# Fitting a minibinder to an IraD/Gp25-like domain

A methionine, with its long, flexible, nonpolar side chain, sits at the start of a helix in the target, an IraD/Gp25-like domain-containing protein. That helix and a nearby strand form the site for a 78-residue minibinder. All structures and binding outcomes here come from computation, and none has been measured.

Target: MQGMNRYTGKTLSGIDHLKQSIMDILTTPVGSRVMRRTYGSNLYAHVDAPMNMATRLDIFTDTVDALSNWEPRIAVEKIEVTSASRGQFVLSITGKYRPNGEPITMEGIEIQ

Starting binder: SVVIEVSVRGPRVGRNLKRERRELRREAIRQAERQARRRLREAGLDADGPIEFEVLRSVIEDDDGHVNLYFKLRARPA

This is the structural model for those sequences.
């Protein structure tokens, strides 16, 4: 859907499309896509792990790895694990859209 | 118990950098132990034995080709 024009918030259409790409990358397990087996992230491997310092570091590095591989238009500035339970954790991400520098905030990214 | 904040800076992780991940993890733990022992000692608690950590908050930030790992931890003598 085309969003509003530039003086009324046109960034919503571009940013919304980028957010869908980020969500798809992070929630698609590597190896699950028939035609592109390296696409996605390894984040699912951590949903049943104890949520200690080592696990959180692995979540952070796997997130950065996946985005650097598959969505280079985001300049990631911050990633936070905002909640965790057995079988699920939730991320938030902030950064910038590289082509024009517009800010990106994504909250409530559920990995399960 | 005491609450500490640890920030560790390292190279941008990804692209099969498993050695760098291990080194970053070890540095974070080492800094957490140093801070926790100092703070436990200041609080009059046992600072010389094993320490138990509970992660209260964790954040990673990208900083010009490097990453900063931030942890807020509760530390107590184990």
């Amino acid at each position: 859907m085309q969003g509003m024009n530039r003086y009324t918030g046109k960034t919503l259409s571009g940013i919304d499309h980028l957010k869908q790409s980020i969500m798809d990358i992070l929630t698609t397990p590597v190896g699950s896509r028939v035609m592109r087996r390296t696409y996605g992230s390894n984040l699912y491997a951590h949903v049943d792990a104890p949520m200690n310092m080592a696990t959180r570091l692995d979540i952070f590095t796997d997130t950065v790895d996946a985005l650097s591989n598959w969505e280079p238009r985001i300049a990631v500035e911050k990633i936070e694990v905002t909640s965790a339970s057995r079988g699920q954790f939730v991320l938030s991400i902030t950064g910038k859209y590289r082509p024009n520098g517009e800010p990106i905030t994504m909250e409530g990214i559920e990995i399960q | 118990s005491v609450v500490i904040e640890v920030s560790v800076r390292g190279p941008r992780v990804g692209r099969n950098l498993k050695r760098e991940r291990r080194e970053l993890r070890r540095e974070a733990i080492r800094q957490a132990e140093r801070q926790a022992r100092r703070r436990l000692r200041e609080a009059g608690l046992d600072a010389d034995g094993p320490i138990e950590f509970e992660v209260l908050r964790s954040v990673i930030e990208d900083d010009d080709g490097h990453v900063n790992l931030y942890f807020k931890l509760r530390a107590r003598p184990a």

The methionine is target M53, initially touched by binder V55, F71 and L73. The binder's helix 1 lies against the target helix, while its strand 2 makes backbone hydrogen bonds to target E77 and I79. Each mutant is compared with the parent, meaning the best design so far.

## The surface around target M53

What does R25L do in binder helix 1?

Prediction: Binding is greatly improved in the model. Arginine touches target A54 and L57 and forms a salt bridge with D58, whereas leucine rests against M53 and A54. The pose shifts: binder R21 and I60 reach target L57, and R21 loses its salt bridge to target D62. This nonpolar patch apparently suits leucine better than a charged side chain. R25L is carried forward.

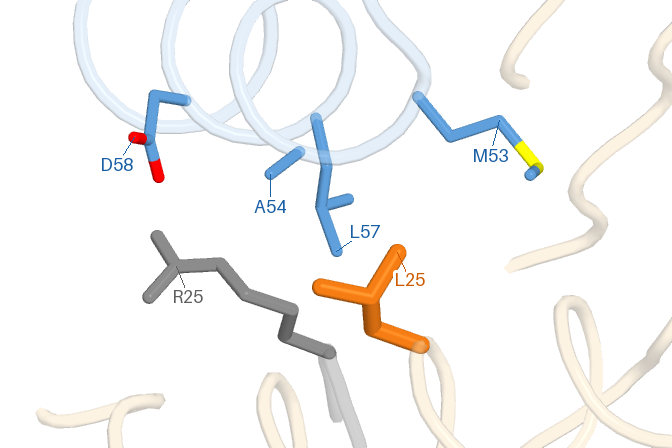
R25L beside target M53, A54, L57 and D58, with the old side chain gray, the new one orange and target residues blue. Only one of the repeated predictions is pictured each time, with dashes for its possible hydrogen bonds; the discussion ignores those that don't recur across predictions.

How does the binder fare with R15H in a loop and L73W in strand 3?

Prediction: It is far less likely to bind, by the model. In the parent, R15 only grazes target D65, and L73 lies against target M53. The mutant cannot be placed reliably. Tryptophan may be too bulky here, but the two mutations cannot be judged separately.

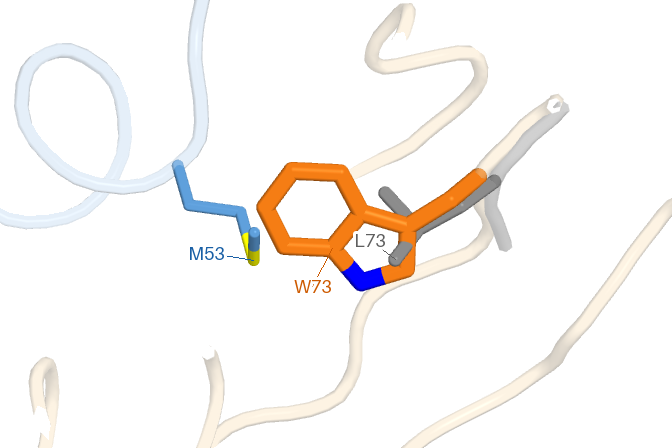
L73W near target M53, overlaid on the parent's pose.

What follows from V55Q in binder strand 2?

Prediction: The mutation is predicted to be strongly deleterious. Valine nestles against target N52, M53 and R56, while glutamine yields no dependable binding arrangement. A longer, polar side chain probably fits poorly where a compact hydrocarbon sits.

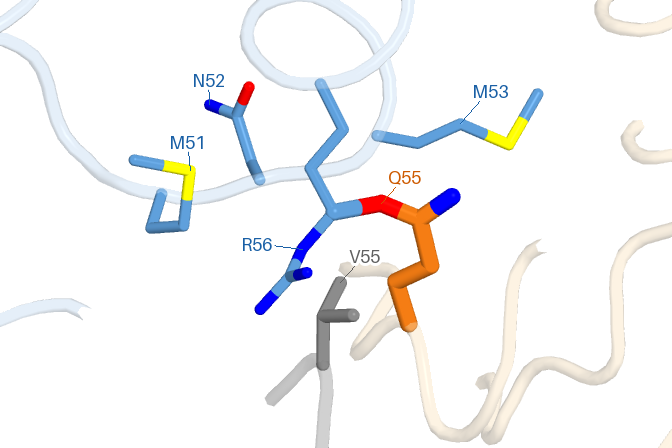
V55Q with target M51, N52, M53 and R56.

## Along the target helix

Suppose binder helix 1 takes K18R and R21L together. What happens?

Prediction: By the model, this mutant is more likely to bind. K18 has no consistent partner, but R18 forms salt bridges with target D58, D62 and D65 and a hydrogen bond to T61. Position 21 gives up a salt bridge to target D58, keeps L57 and adds F60. Binder L25 also gains target L57, and binder I29 and F53 reach M53.

The helix seems to sort its chemistry better, with arginine facing acids and leucine facing nonpolar groups, though neither mutation is tested alone. Both enter the parent.

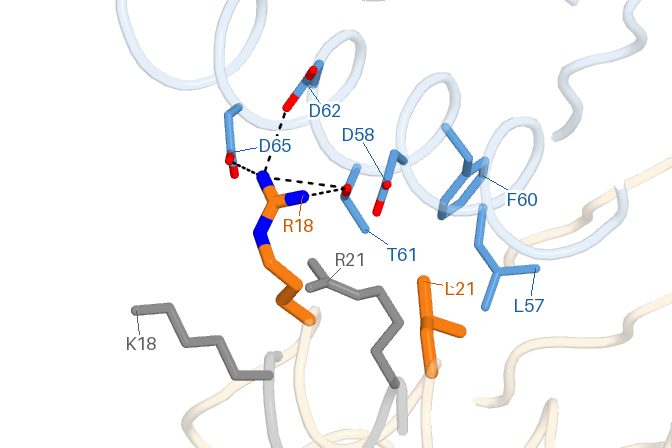
K18R and R21L with target L57, D58, F60, T61, D62 and D65.

What is the effect of pairing L25I with L73W?

Prediction: Predicted binding is sharply reduced. Binder L25 covers target M53, A54 and L57, and L73 touches M53, but the mutant has no trustworthy pose to compare. Both mutants containing L73W behave this way, which casts suspicion on tryptophan without clearing isoleucine.

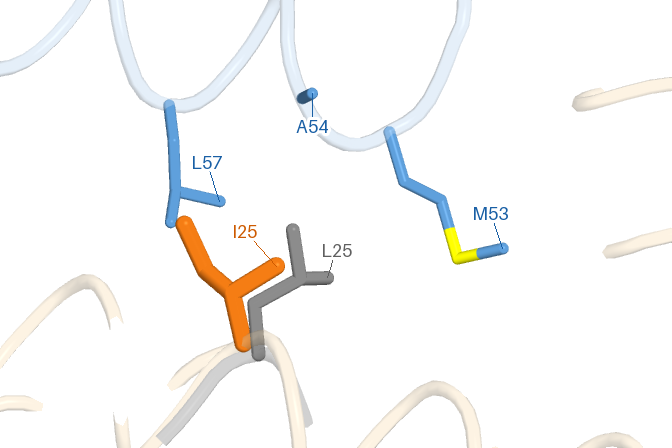
L25I superimposed on the parent's pose, with target M53, A54 and L57.

Now that the binder carries R18 and L21, what does L25R do?

Prediction: Restoring arginine is predicted to be highly deleterious. It keeps target A54 and L57 but loses M53, as does binder F53. This single mutation supports the idea that position 25 serves best as a nonpolar partner for the methionine.

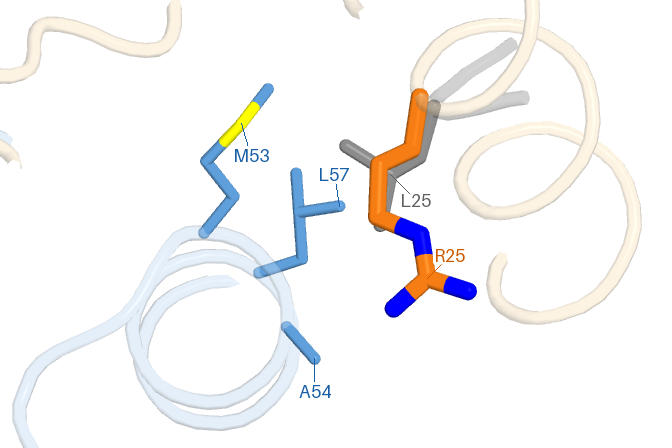
L25R next to target M53, A54 and L57.

How does L73E in binder strand 3 compare with the parent?

Prediction: The model finds it much less likely to bind. Glutamate still touches target M53, as leucine does, but binder F53 and V55 lose that residue, and R18 loses its salt bridge to target D58. A charge probably unsettles the nonpolar cluster around the methionine.

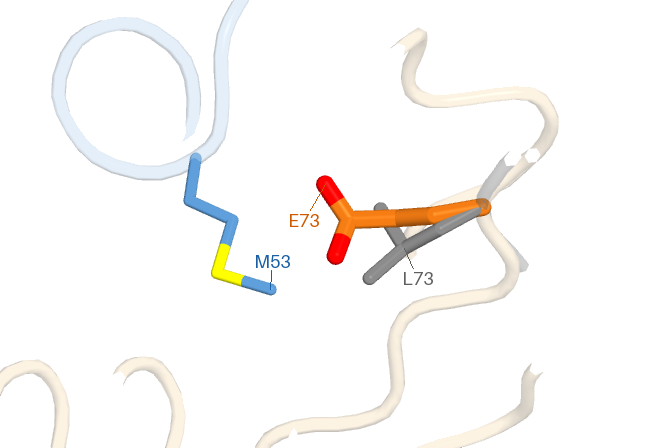
L73E beside target M53.

What comes of L17P in helix 1 combined with L73F?

Prediction: Modelled binding is reduced by a wide margin. Binder L17 leans on target T61 and V64, whereas proline makes no lasting contact. F73 retains target M53, but binder F53 and V55 lose it, and L69 loses target L57. Proline lacks a backbone amide hydrogen and may distort the helix, while phenylalanine may crowd its neighbors. Either could be responsible.

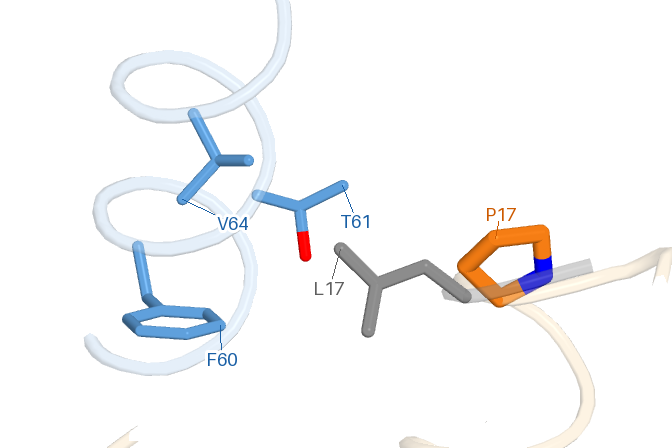
L17P with target F60, T61 and V64.

## Around target R56 and L57

What does S58N do in binder strand 2?

Prediction: It is predicted to be severely deleterious. Serine and asparagine both touch target R56 and hydrogen-bond to it, so the contacts do not explain the result. Limited room for the larger amide is one possibility.

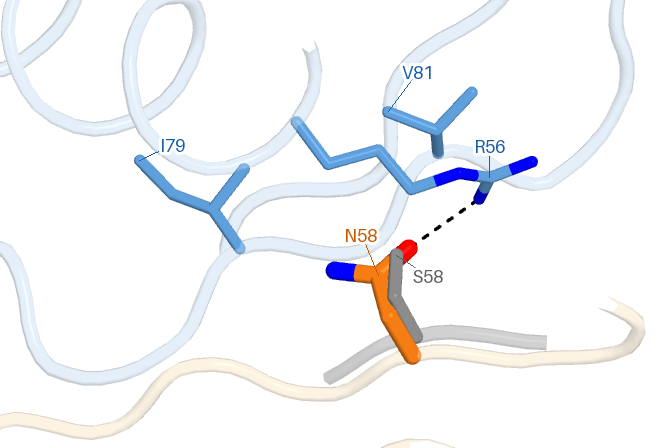
S58N with target R56, I79 and V81.

How does the binder respond to L25V?

Prediction: It becomes far less likely to bind, by the model. Of leucine's target partners, M53, A54 and L57, valine keeps only L57. Being nonpolar seems insufficient: valine is shorter, and its branching next to the backbone is less favorable in a helix.

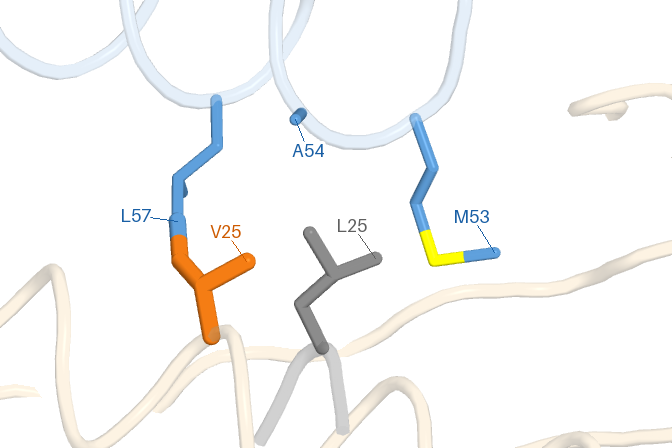
L25V facing target M53, A54 and L57.

What if helix 1 carries both L21V and L25F?

Prediction: Predicted binding is reduced. V21 keeps target L57 and F60 and adds T61, while F25 keeps all of leucine's partners. Target L57 gains binder F71 but loses L69. These contacts offer no clear cause, so side-chain shape or helix preference may matter, at either position.

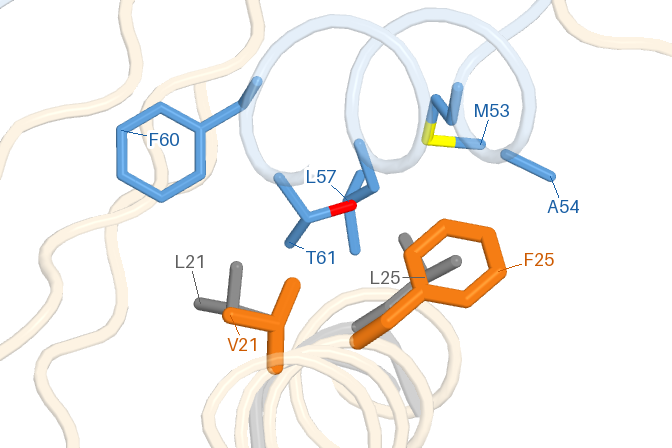
L21V and L25F with target M53, A54, L57, F60 and T61.

How do S58A in strand 2 and F71M in strand 3 fare together?

Prediction: The pair is predicted to be deleterious. Alanine cannot make serine's hydrogen bond to target R56 and touches M53 instead. M71 keeps phenylalanine's contact with M53. New contacts appear elsewhere, but binder I29 and F53 lose target M53, and L25 loses A54. The cost could lie in the missing hydrogen bond, the rearranged packing or both.

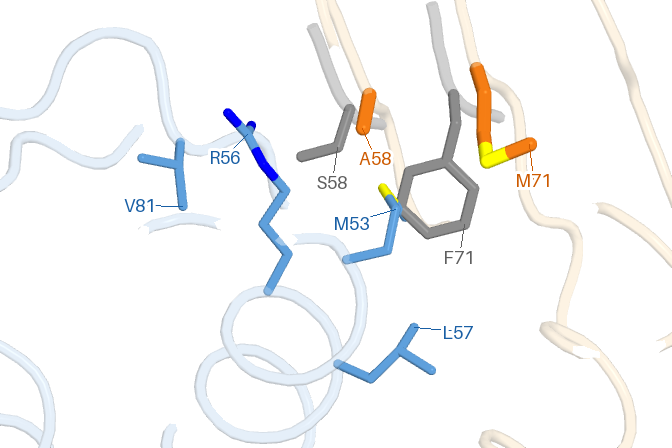
S58A and F71M with target M53, R56, L57 and V81.

## Along the paired strands

What is the effect of D62F in binder strand 2?

Prediction: This mutation is predicted to be beneficial. Aspartate contributes only a backbone hydrogen bond to target E77. Phenylalanine preserves that bond and settles against target V64, V76 and E77. Covering the two valines plausibly outweighs losses elsewhere, including the salt bridge from binder R18 to target D58. D62F joins the parent.

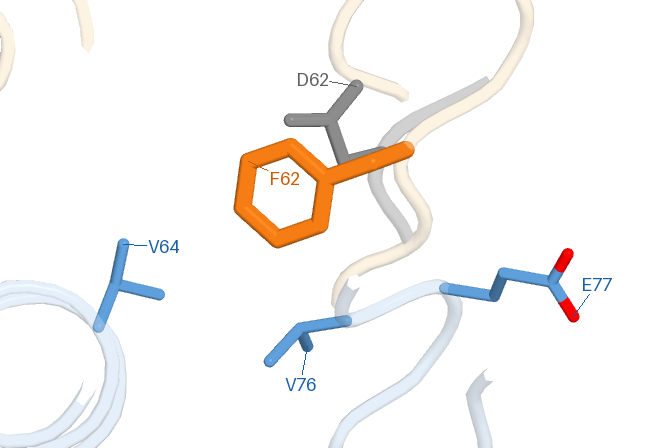
Binder D62F with target V64, V76 and E77.

What happens with I60L, two positions back along the strand?

Prediction: Predicted binding is essentially unchanged. Leucine keeps the contact with target F60 and the backbone hydrogen bond to I79. It no longer packs against I79, and binder E61 loses target K78, apparently at little cost. The parent retains isoleucine.

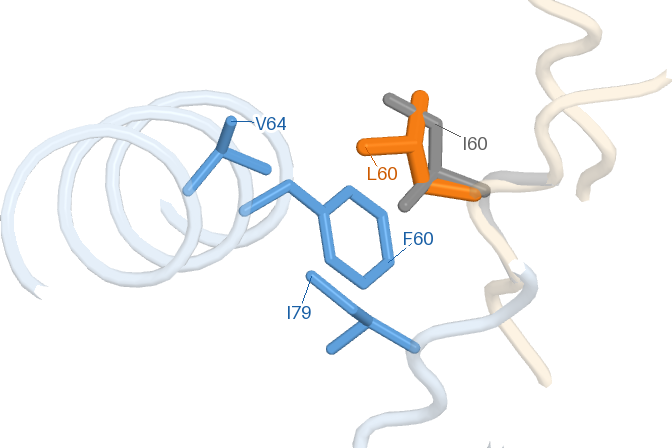
Binder I60L with target F60, V64 and I79.

How do the adjacent mutations S58W and V59L affect the binder?

Prediction: The mutant is much less likely to bind, by the model. In the parent, S58 hydrogen-bonds to target R56 and, through its backbone, to V81. Tryptophan lies against target R56, L57 and F60 but makes neither bond. L59 keeps valine's contacts with target K78 and E80. Bulk at position 58 is the likelier cause, although V59L is not ruled out.

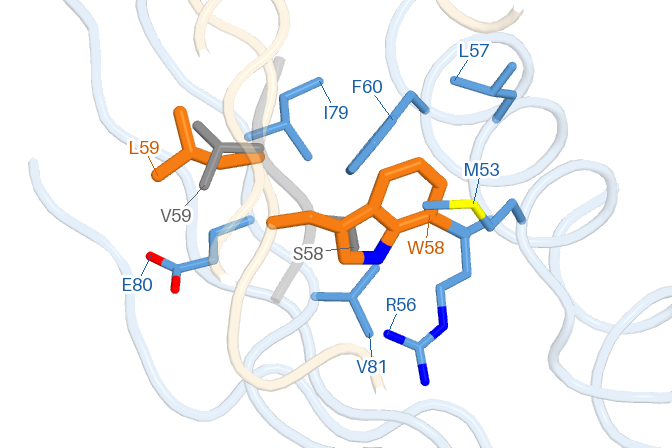
S58W and V59L with target R56, L57, F60, E80 and V81.

What results from V55L together with F71Y?

Prediction: Computed binding is greatly reduced. L55 still meets target N52, M53 and R56, and Y71 still meets M53. However, binder S58 loses its backbone bond to target V81, L69 loses target F60, and L21 loses T61. The slightly larger side chains may push the strands out of position, but their separate effects are unknown.

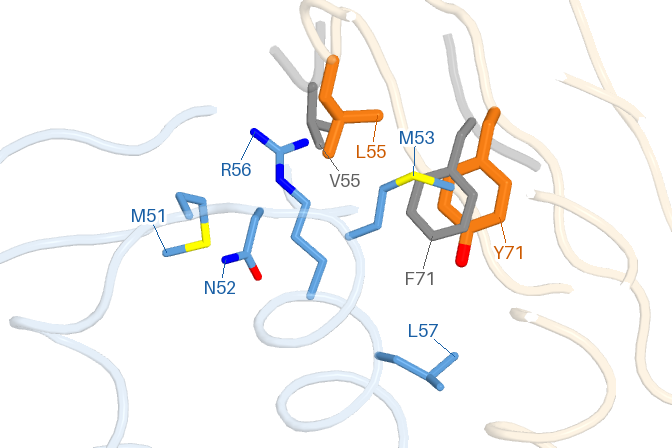
V55L and F71Y with target M51, N52, M53, R56 and L57.

## The whole interface

The best design carries K18R, R21L, R25L and D62F. By the model, it is far more likely to bind than the starting binder, and its interface is predicted with confidence.

Final binder: SVVIEVSVRGPRVGRNLRRELRELLREAIRQAERQARRRLREAGLDADGPIEFEVLRSVIEFDDGHVNLYFKLRARPA

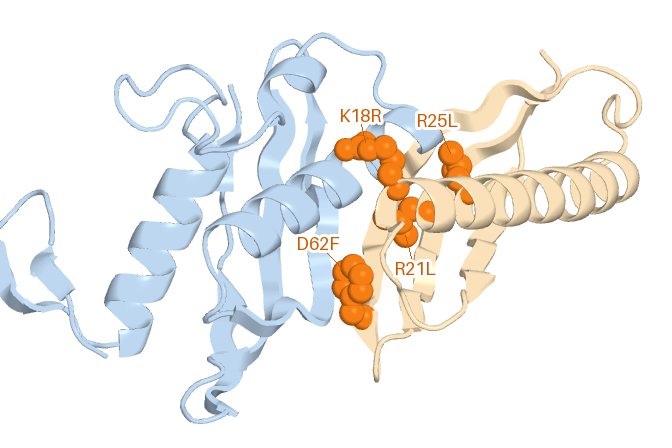
The final complex, with the target pale blue, the binder pale orange and side chains that differ from the start as orange spheres.

The predictions favor a closely fitted nonpolar surface over target M53, L57 and F60. Leucine is the best residue tried at binder position 25, and it surrounds M53 together with I29, V55, F71 and L73. Binder L21 and L69 cover target L57. Farther along the target helix, aspartates D62 and D65 are matched by binder R18, which is favored in combination with L21.

On strand 2, the predictions favor backbone pairing with target E77, I79 and V81. They prefer a small, hydrogen-bonding serine at binder position 58, accept isoleucine or leucine at 60, and reward phenylalanine at 62, beside the target's valines.

They argue against arginine or valine at binder position 25, glutamine at 55, asparagine at 58 and glutamate at 73. Paired mutations also suggest, less directly, avoiding proline at 17 and extra bulk at 55, 58, 71 or 73.